Shaping a nanobody against desulfoferrodoxin

A valine, set in a loop between an asparagine and a histidine, marks the site considered here on desulfoferrodoxin from Sporomusaceae. The binder is a nanobody, numbered sequentially along its chain rather than by an antibody scheme. All the structures and outcomes here are computed, and none is measured.

Target sequence: MNFYQCEDCGNIAGLITDNGGKLTCCDKQMAKLEANVMEGSKEKHIPVAVKEDDMLKVSVGASPHKMLPEHYTYWVAVTTEDRDEFVYLKPGMVPEATFPYLGKGTVYAYCNVHGLWKSEI

Starting nanobody: QVQLVESGGGLVRPGGSLRLSCAASGSISSDYILGWYRQAPGKQRELVARIIIESDIEYADSVKGRFTISRDNAKNAVYLQMNSLKPEDTAVYYCNARRRTNPVGQYWGQGTQVTVSS

Folding the sequences together gives this model.
Amino acid sequence: MNFYQCEDCGNIAGLITDNGGKLTCCDKQMAKLEANVMEGSKEKHIPVAVKEDDMLKVSVGASPHKMLPEHYTYWVAVTTEDRDEFVYLKPGMVPEATFPYLGKGTVYAYCNVHGLWKSEI
Amino acid sequence: QVQLVESGGGLVRPGGSLRLSCAASGSISSDYILGWYRQAPGKQRELVARIIIESDIEYADSVKGRFTISRDNAKNAVYLQMNSLKPEDTAVYYCNARRRTNPVGQYWGQGTQVTVSS
């Protein structure tokens, strides 16, 4: 899934069906979010997914990310062929999320300071 | 809209010190993350230091213990104290600002040159 963010208001849009059109927000073309390219500790940001029975347990990351009001993981997502699921996190939570295991896919984590990060399932 | 102007760059010998200043114009609130980046010739721009809030400061590993970032909200300014300078610190240093909730909405200064040479 491709994610885009408005440089002015910060709105994030995910394209469910991507036909290559340009997205605009606040009268500007939205910036495409590139995963795993921003400065930041990879061990704190790249999501780690472990299959346990019928569940996928996701941690952000191998070393736990900060969960402060000013600096935290906003959401974790799992995208597969059949389903996309989002878990929204708040300051003070453990930086973890649990999903049904649905096969091959991509795990995303978004931090307000360090942007988008991903790993493959 | 934010405008950023850096100053304080120059030529210094190895082991010397410099203090960079960045003056921000416009309304800089506590919602803004302020930082310093640098770019050496032929290299990618890299993070040097960033203040998310006073209790949450990030430094590049290469500058930890030598550089100190600080901000003065009353003066709309951010500073970089650079001690124990090395030739590898030679770069153009850029001031950066963005809202805490929007990592793609960034403002950049024009840069100030720092040269560390015998």

Every mutation is in the binder, and target residues are always labelled as such. Each variant is built on the running best, initially the starting nanobody, and compared with it. Its mutations carry forward only if it takes over that role.

Q: How does a variant with R to S at position 50 and R to E at position 98 compare with the running best?

A: Its predicted affinity falls far short, and no reliable pose emerges. R50 in CDR2 grazes target E39, V113 and H114, while R98 in CDR3 lies against target V113 and hydrogen-bonds to its backbone. Trading these positive charges for a serine and an acid may be costly near target E39.

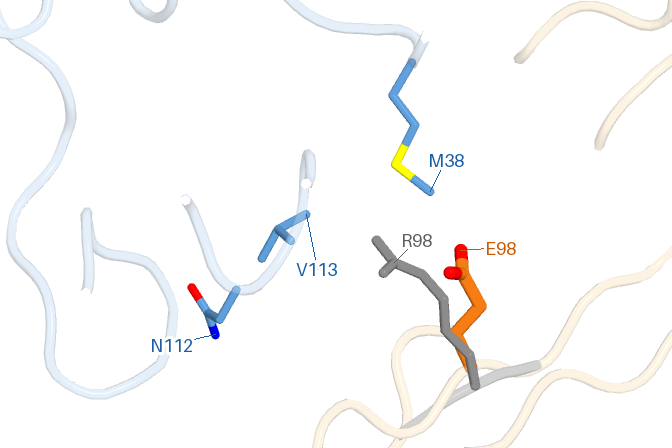
R to E at position 98, overlaid on the earlier pose near target M38, N112 and V113, with the old side chain gray, the new one orange and target residues blue. These views use one predicted model apiece and draw its polar contacts as dashes; the discussion ignores those that don't recur across predictions.

Q: Is R to F at position 98 favourable or unfavourable for binding?

A: It is predicted to be favourable, and becomes the running best. The ring gives up arginine's hydrogen bond but touches target M38 as well as V113, two nonpolar side chains that plausibly suit it. Binder R50 also gains a hydrogen bond to target H114.

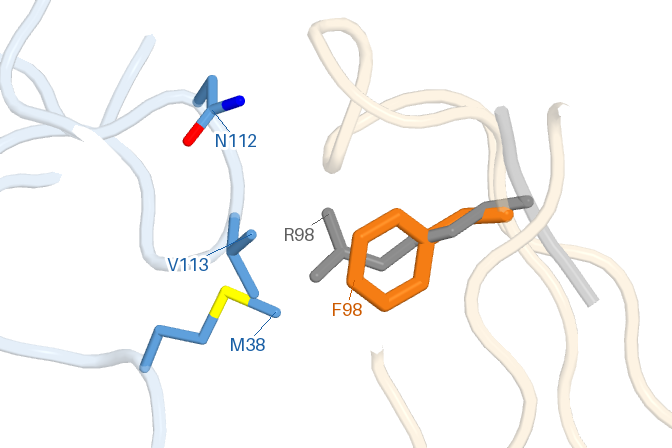
R to F at position 98, with target M38, N112 and V113.

Q: What is the likely effect of R to M at position 100 with N to L at position 102?

A: A loss in binding is predicted. In CDR3, M100 still touches target E70, but without arginine's complementary charge. L102 rests against target E7 and cannot make asparagine's hydrogen bonds to the backbone of target C6 and E7. Either change could be responsible.

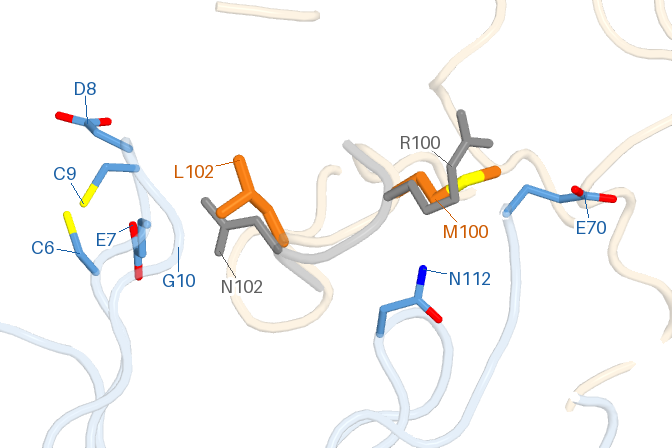
R to M at position 100 and N to L at position 102, with target C6 to G10 and E70.

Q: How do I to V at position 53 and D to N at position 56 affect the bound state?

A: The modelled bound state is destabilised. In CDR2, the smaller V53 keeps contact with target E70. N56 hydrogen-bonds to target K66 and H71 but loses aspartate's salt bridge to the lysine, a plausible though unisolated cause.

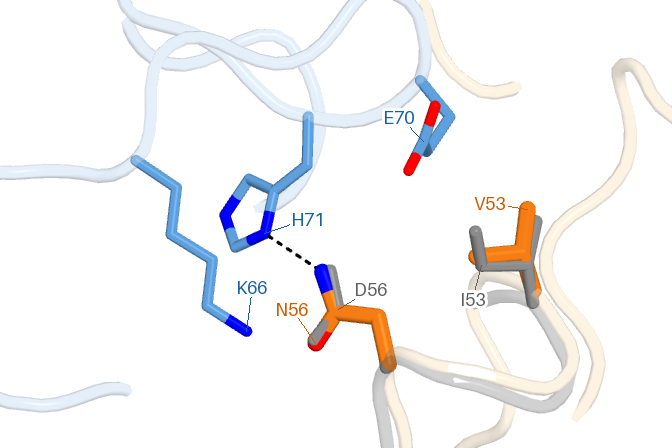
I to V at position 53 and D to N at position 56, with target K66, E70 and H71.

Q: How would I to V at position 33 and P to V at position 103 change engagement with the target?

A: They strengthen predicted engagement, and both carry forward. V33 in CDR1 touches target V113 as isoleucine does. V103 in CDR3 keeps target M38, adds target G115 and forms a backbone hydrogen bond to target Q5. Unlike proline, valine has a backbone NH to donate, which may help, though the credit belongs to the pair.

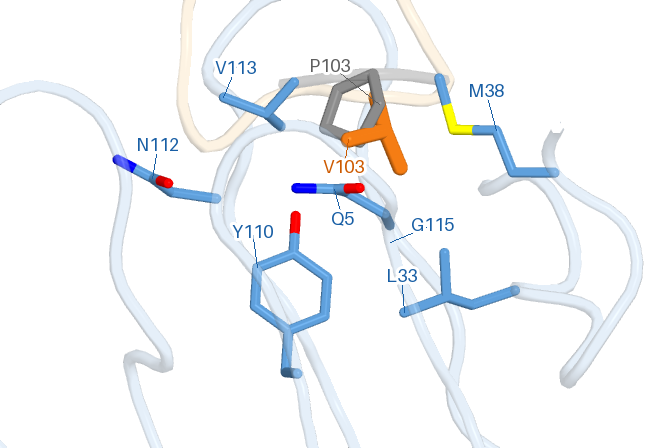
P to V at position 103, with target Q5, M38 and G115.

Q: Could R to Y at position 100 with T to G at position 101 boost binding?

A: No, predicted binding stays about level, and the running best stands. Y100 stays against target E70 but loses arginine's hydrogen bond to that residue's backbone and its contact with target V113. G101 keeps threonine's backbone hydrogen bonds to target Q5, Y110 and N112, suggesting that the main chain does the work here.

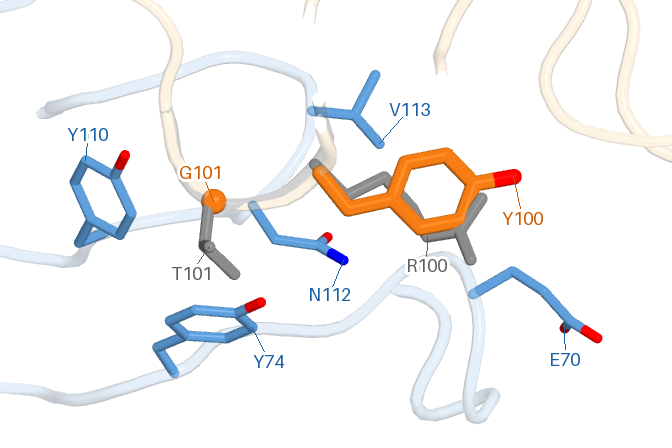
R to Y at position 100 and T to G at position 101, with target E70, Y110, N112 and V113.

Q: How does a variant with R to L at position 100 and V to R at position 104 compare with the running best?

A: It falls far short in predicted affinity. L100 only grazes target E70, losing the hydrogen bond, and binder D56 now lies near that same acid, where the like charges may repel. R104 in CDR3 keeps valine's contact with target Q5 and A31 and forms a salt bridge to target E7, which does not rescue the pair.

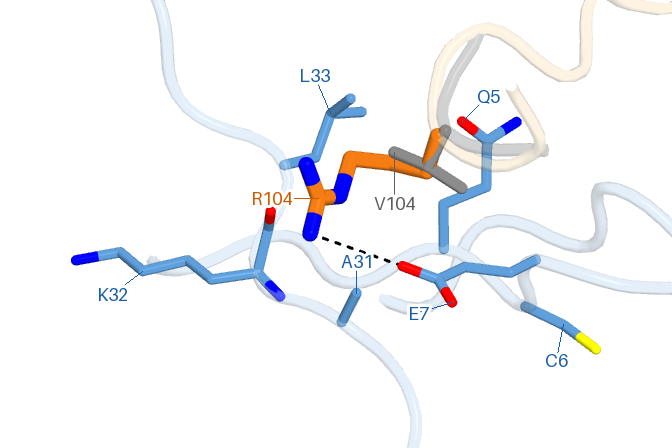
V to R at position 104, with target Q5, E7, A31 and L33.

Q: Is D to Q at position 56 with R to D at position 100 favourable or unfavourable?

A: It is predicted to be strongly unfavourable, with no dependable placement of the binder. Glutamine removes the charge that pairs with target K66, while aspartate puts a negative charge where arginine meets target E70, probably inviting repulsion.

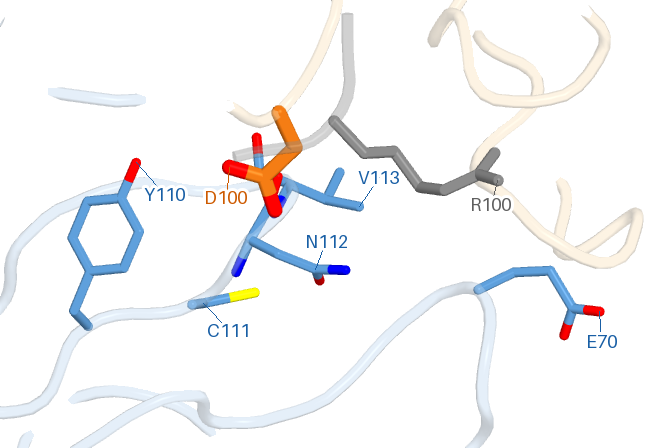
R to D at position 100, overlaid on the earlier pose near target E70, N112 and V113.

Q: What is the likely effect of I to W at position 53 with G to E at position 105?

A: A large loss in binding is predicted, and the pose is uncertain. I53 rests against target E70, where tryptophan may be too bulky. G105 in CDR3 just brushes target E7, so glutamate there could set acid against acid.

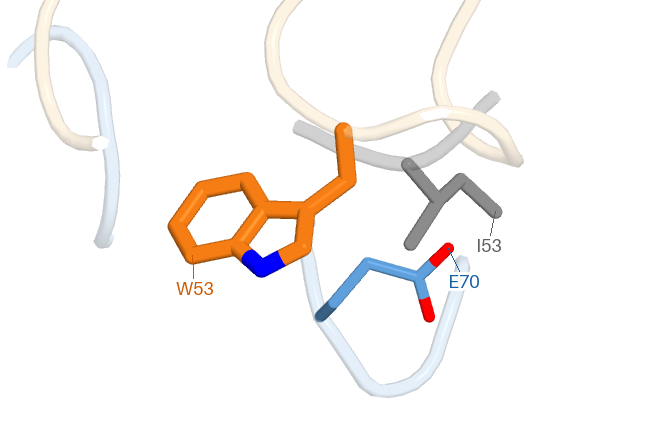
I to W at position 53, with target E70.

Q: What do R to P at position 50 and V to W at position 104 do to the bound state?

A: They greatly destabilise it in the prediction, leaving no trustworthy pose. Proline cannot replace arginine's hydrogen bonds to target H114 and the backbone of target E39, and may distort the binder's strand. Tryptophan may crowd the space valine occupies against target Q5, E7 and A31.

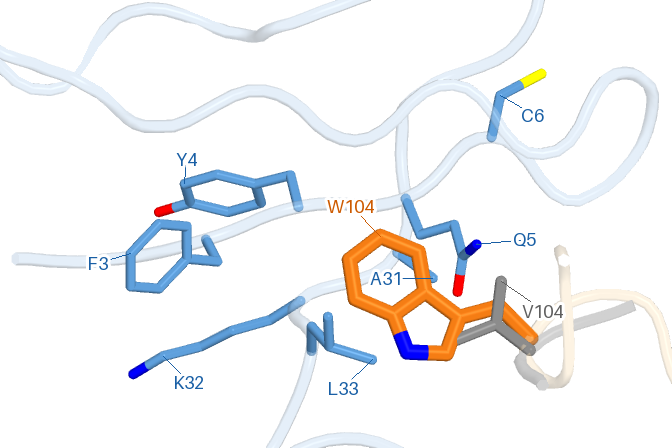
V to W at position 104, overlaid on the earlier pose near target Q5, A31 and L33.

Q: How would F to R at position 98 and V to I at position 103 change engagement?

A: Predicted engagement is about the same, so neither is kept. R98 regains its hydrogen bond to the backbone of target V113 but loses the ring's packing. I103 leaves target M38 and reaches target L33, Y110 and V113, while binder R50 gains a salt bridge to target E39. The gains and losses may cancel.

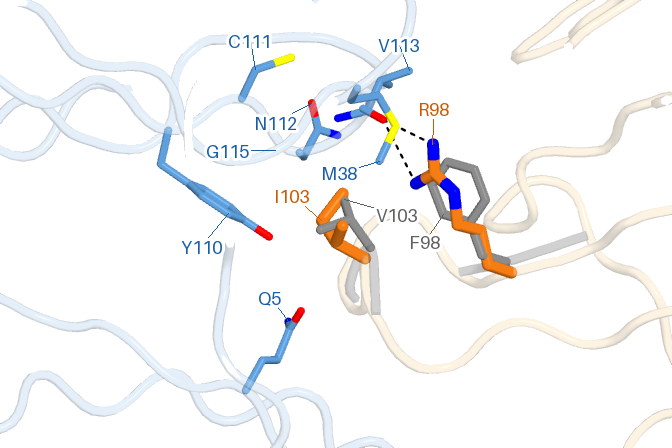
F to R at position 98 and V to I at position 103, with target M38, Y110, V113 and G115.

Q: Could N to G at position 102 with V to T at position 103 boost binding?

A: No, it is expected to reduce binding. G102 loses the hydrogen bonds to target C6 and E7, and binder T101 loses its bonds to target Y110 and N112, perhaps because glycine loosens the loop. T103 keeps valine's contacts, though it brings a polar group near target M38.

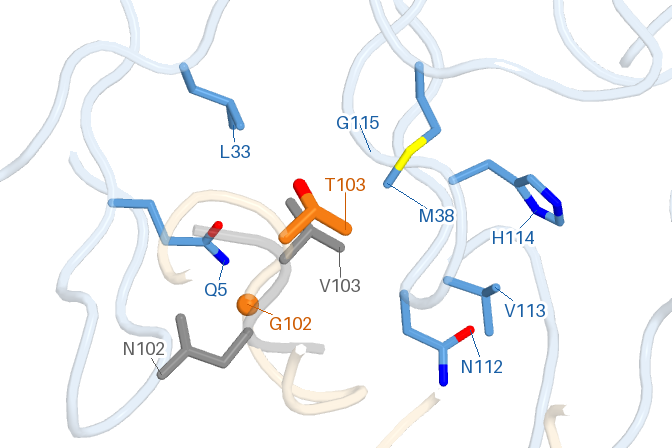
N to G at position 102 and V to T at position 103, with target Q5, M38, V113 and G115.

Q: How does a variant with F to L at position 98 compare with the running best?

A: It falls short in predicted affinity. Leucine hardly reaches target M38 and V113, both of which phenylalanine lies against. As the only mutation, it suggests that being nonpolar is not enough here and that the ring's size or shape matters.

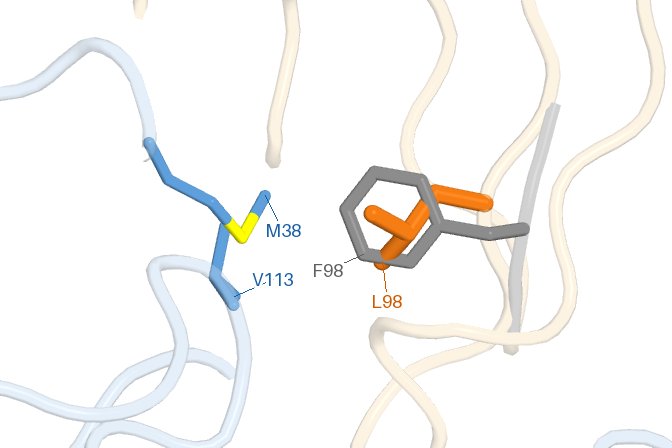
F to L at position 98, with target M38 and V113.

Q: Is D to Q at position 56 with N to L at position 102 favourable or unfavourable?

A: The prediction is unfavourable. Q56 keeps a hydrogen bond to target H71 but leaves target K66 for L68. L102 lies along target D8, C9 and G10 without asparagine's hydrogen bonds. The new packing apparently does not repay the lost polar contacts.

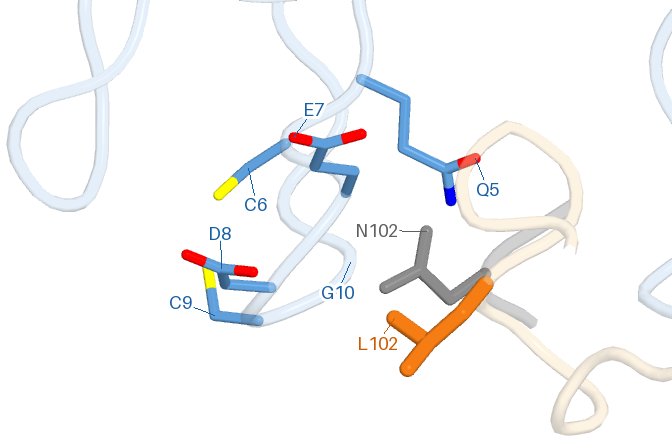
N to L at position 102, with target C6 to G10.

Q: What is the likely effect of D to Q at position 56 with G to N at position 105?

A: Weaker binding is predicted. N105 adds a hydrogen bond to the backbone of target E7, which glycine only brushes. Q56 touches target K66 and H71 but forms no salt bridge, again suggesting that the charge matters.

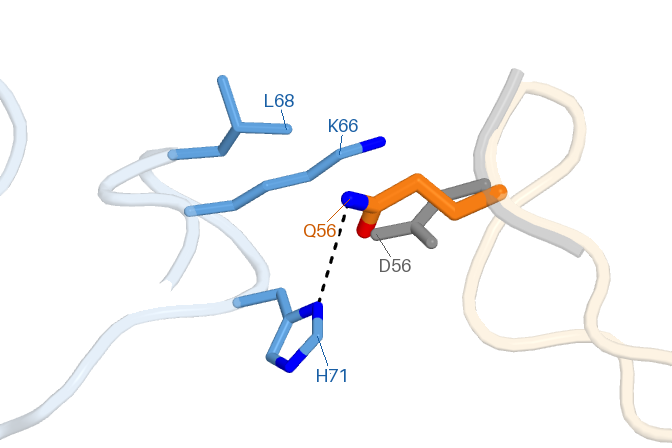
D to Q at position 56, with target K66, L68 and H71.

Q: How do E to Y at position 58 and R to T at position 100 affect the bound state?

A: The computed bound state is much less stable. Y58 in CDR2 loses glutamate's hydrogen bond to target H114 and finds no lasting contact. T100 seems too short to hold target E70 and V113 as arginine does. Either loss could dominate.

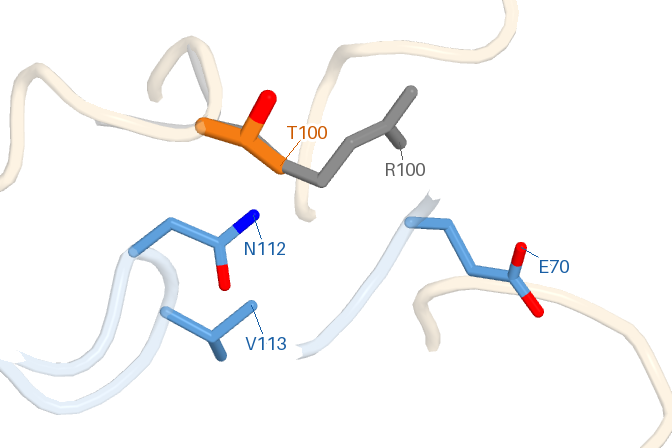
R to T at position 100, with target E70, N112 and V113.

Q: How would F to Y at position 98 and T to G at position 101 change engagement?

A: They strengthen predicted engagement, and both are kept. Y98 retains the packing against target M38 and V113 and adds a hydrogen bond to the valine's backbone, combining what phenylalanine and arginine each offer. G101 preserves its backbone bonds. The tyrosine hydroxyl is a plausible source of the gain, but it is not tested alone.

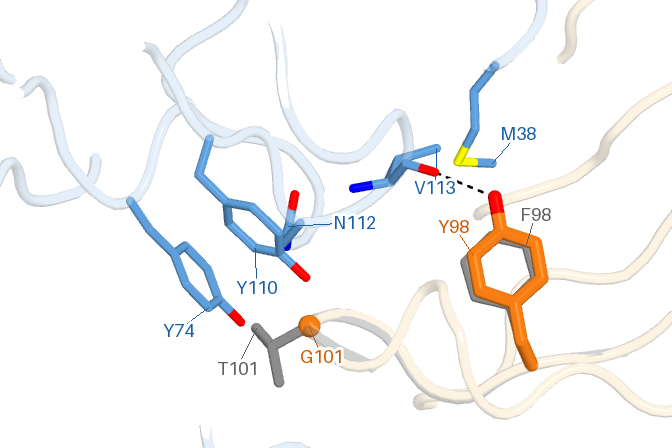
F to Y at position 98 and T to G at position 101, with target M38, Y110, N112 and V113.

This variant is the best overall, with a confidently modelled interface and far better predicted binding than the start. It carries I to V at position 33, R to Y at position 98, T to G at position 101 and P to V at position 103.

Final nanobody: QVQLVESGGGLVRPGGSLRLSCAASGSISSDYVLGWYRQAPGKQRELVARIIIESDIEYADSVKGRFTISRDNAKNAVYLQMNSLKPEDTAVYYCNAYRRGNVVGQYWGQGTQVTVSS

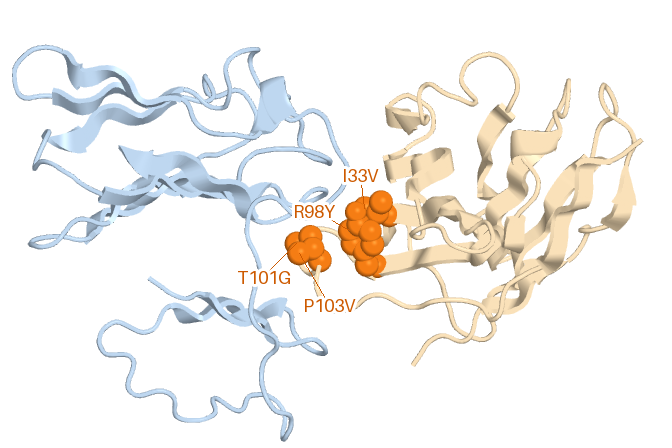
The whole final complex, with the target pale blue, the binder pale orange and side chains that differ from the start as orange spheres.

Against this target, the predictions favour an aromatic ring at binder position 98 covering target M38 and V113, ideally one that can also hydrogen-bond. They favour backbone hydrogen bonds from positions 101 and 103, asparagine at 102 for the backbone of target C6 and E7, and modest nonpolar side chains at 33, 53, 103 and 104. The polar anchors are D56 for target K66, R50 and E58 for target H114, and a long side chain at 100, arginine or possibly tyrosine, for target E70.

The predictions disfavour leucine at 98. On the less certain evidence of paired mutations, they also argue against acids at 98, 100 or 105, bulky residues at 53 or 104, and replacing the polar side chains at 50, 56, 58 or 102.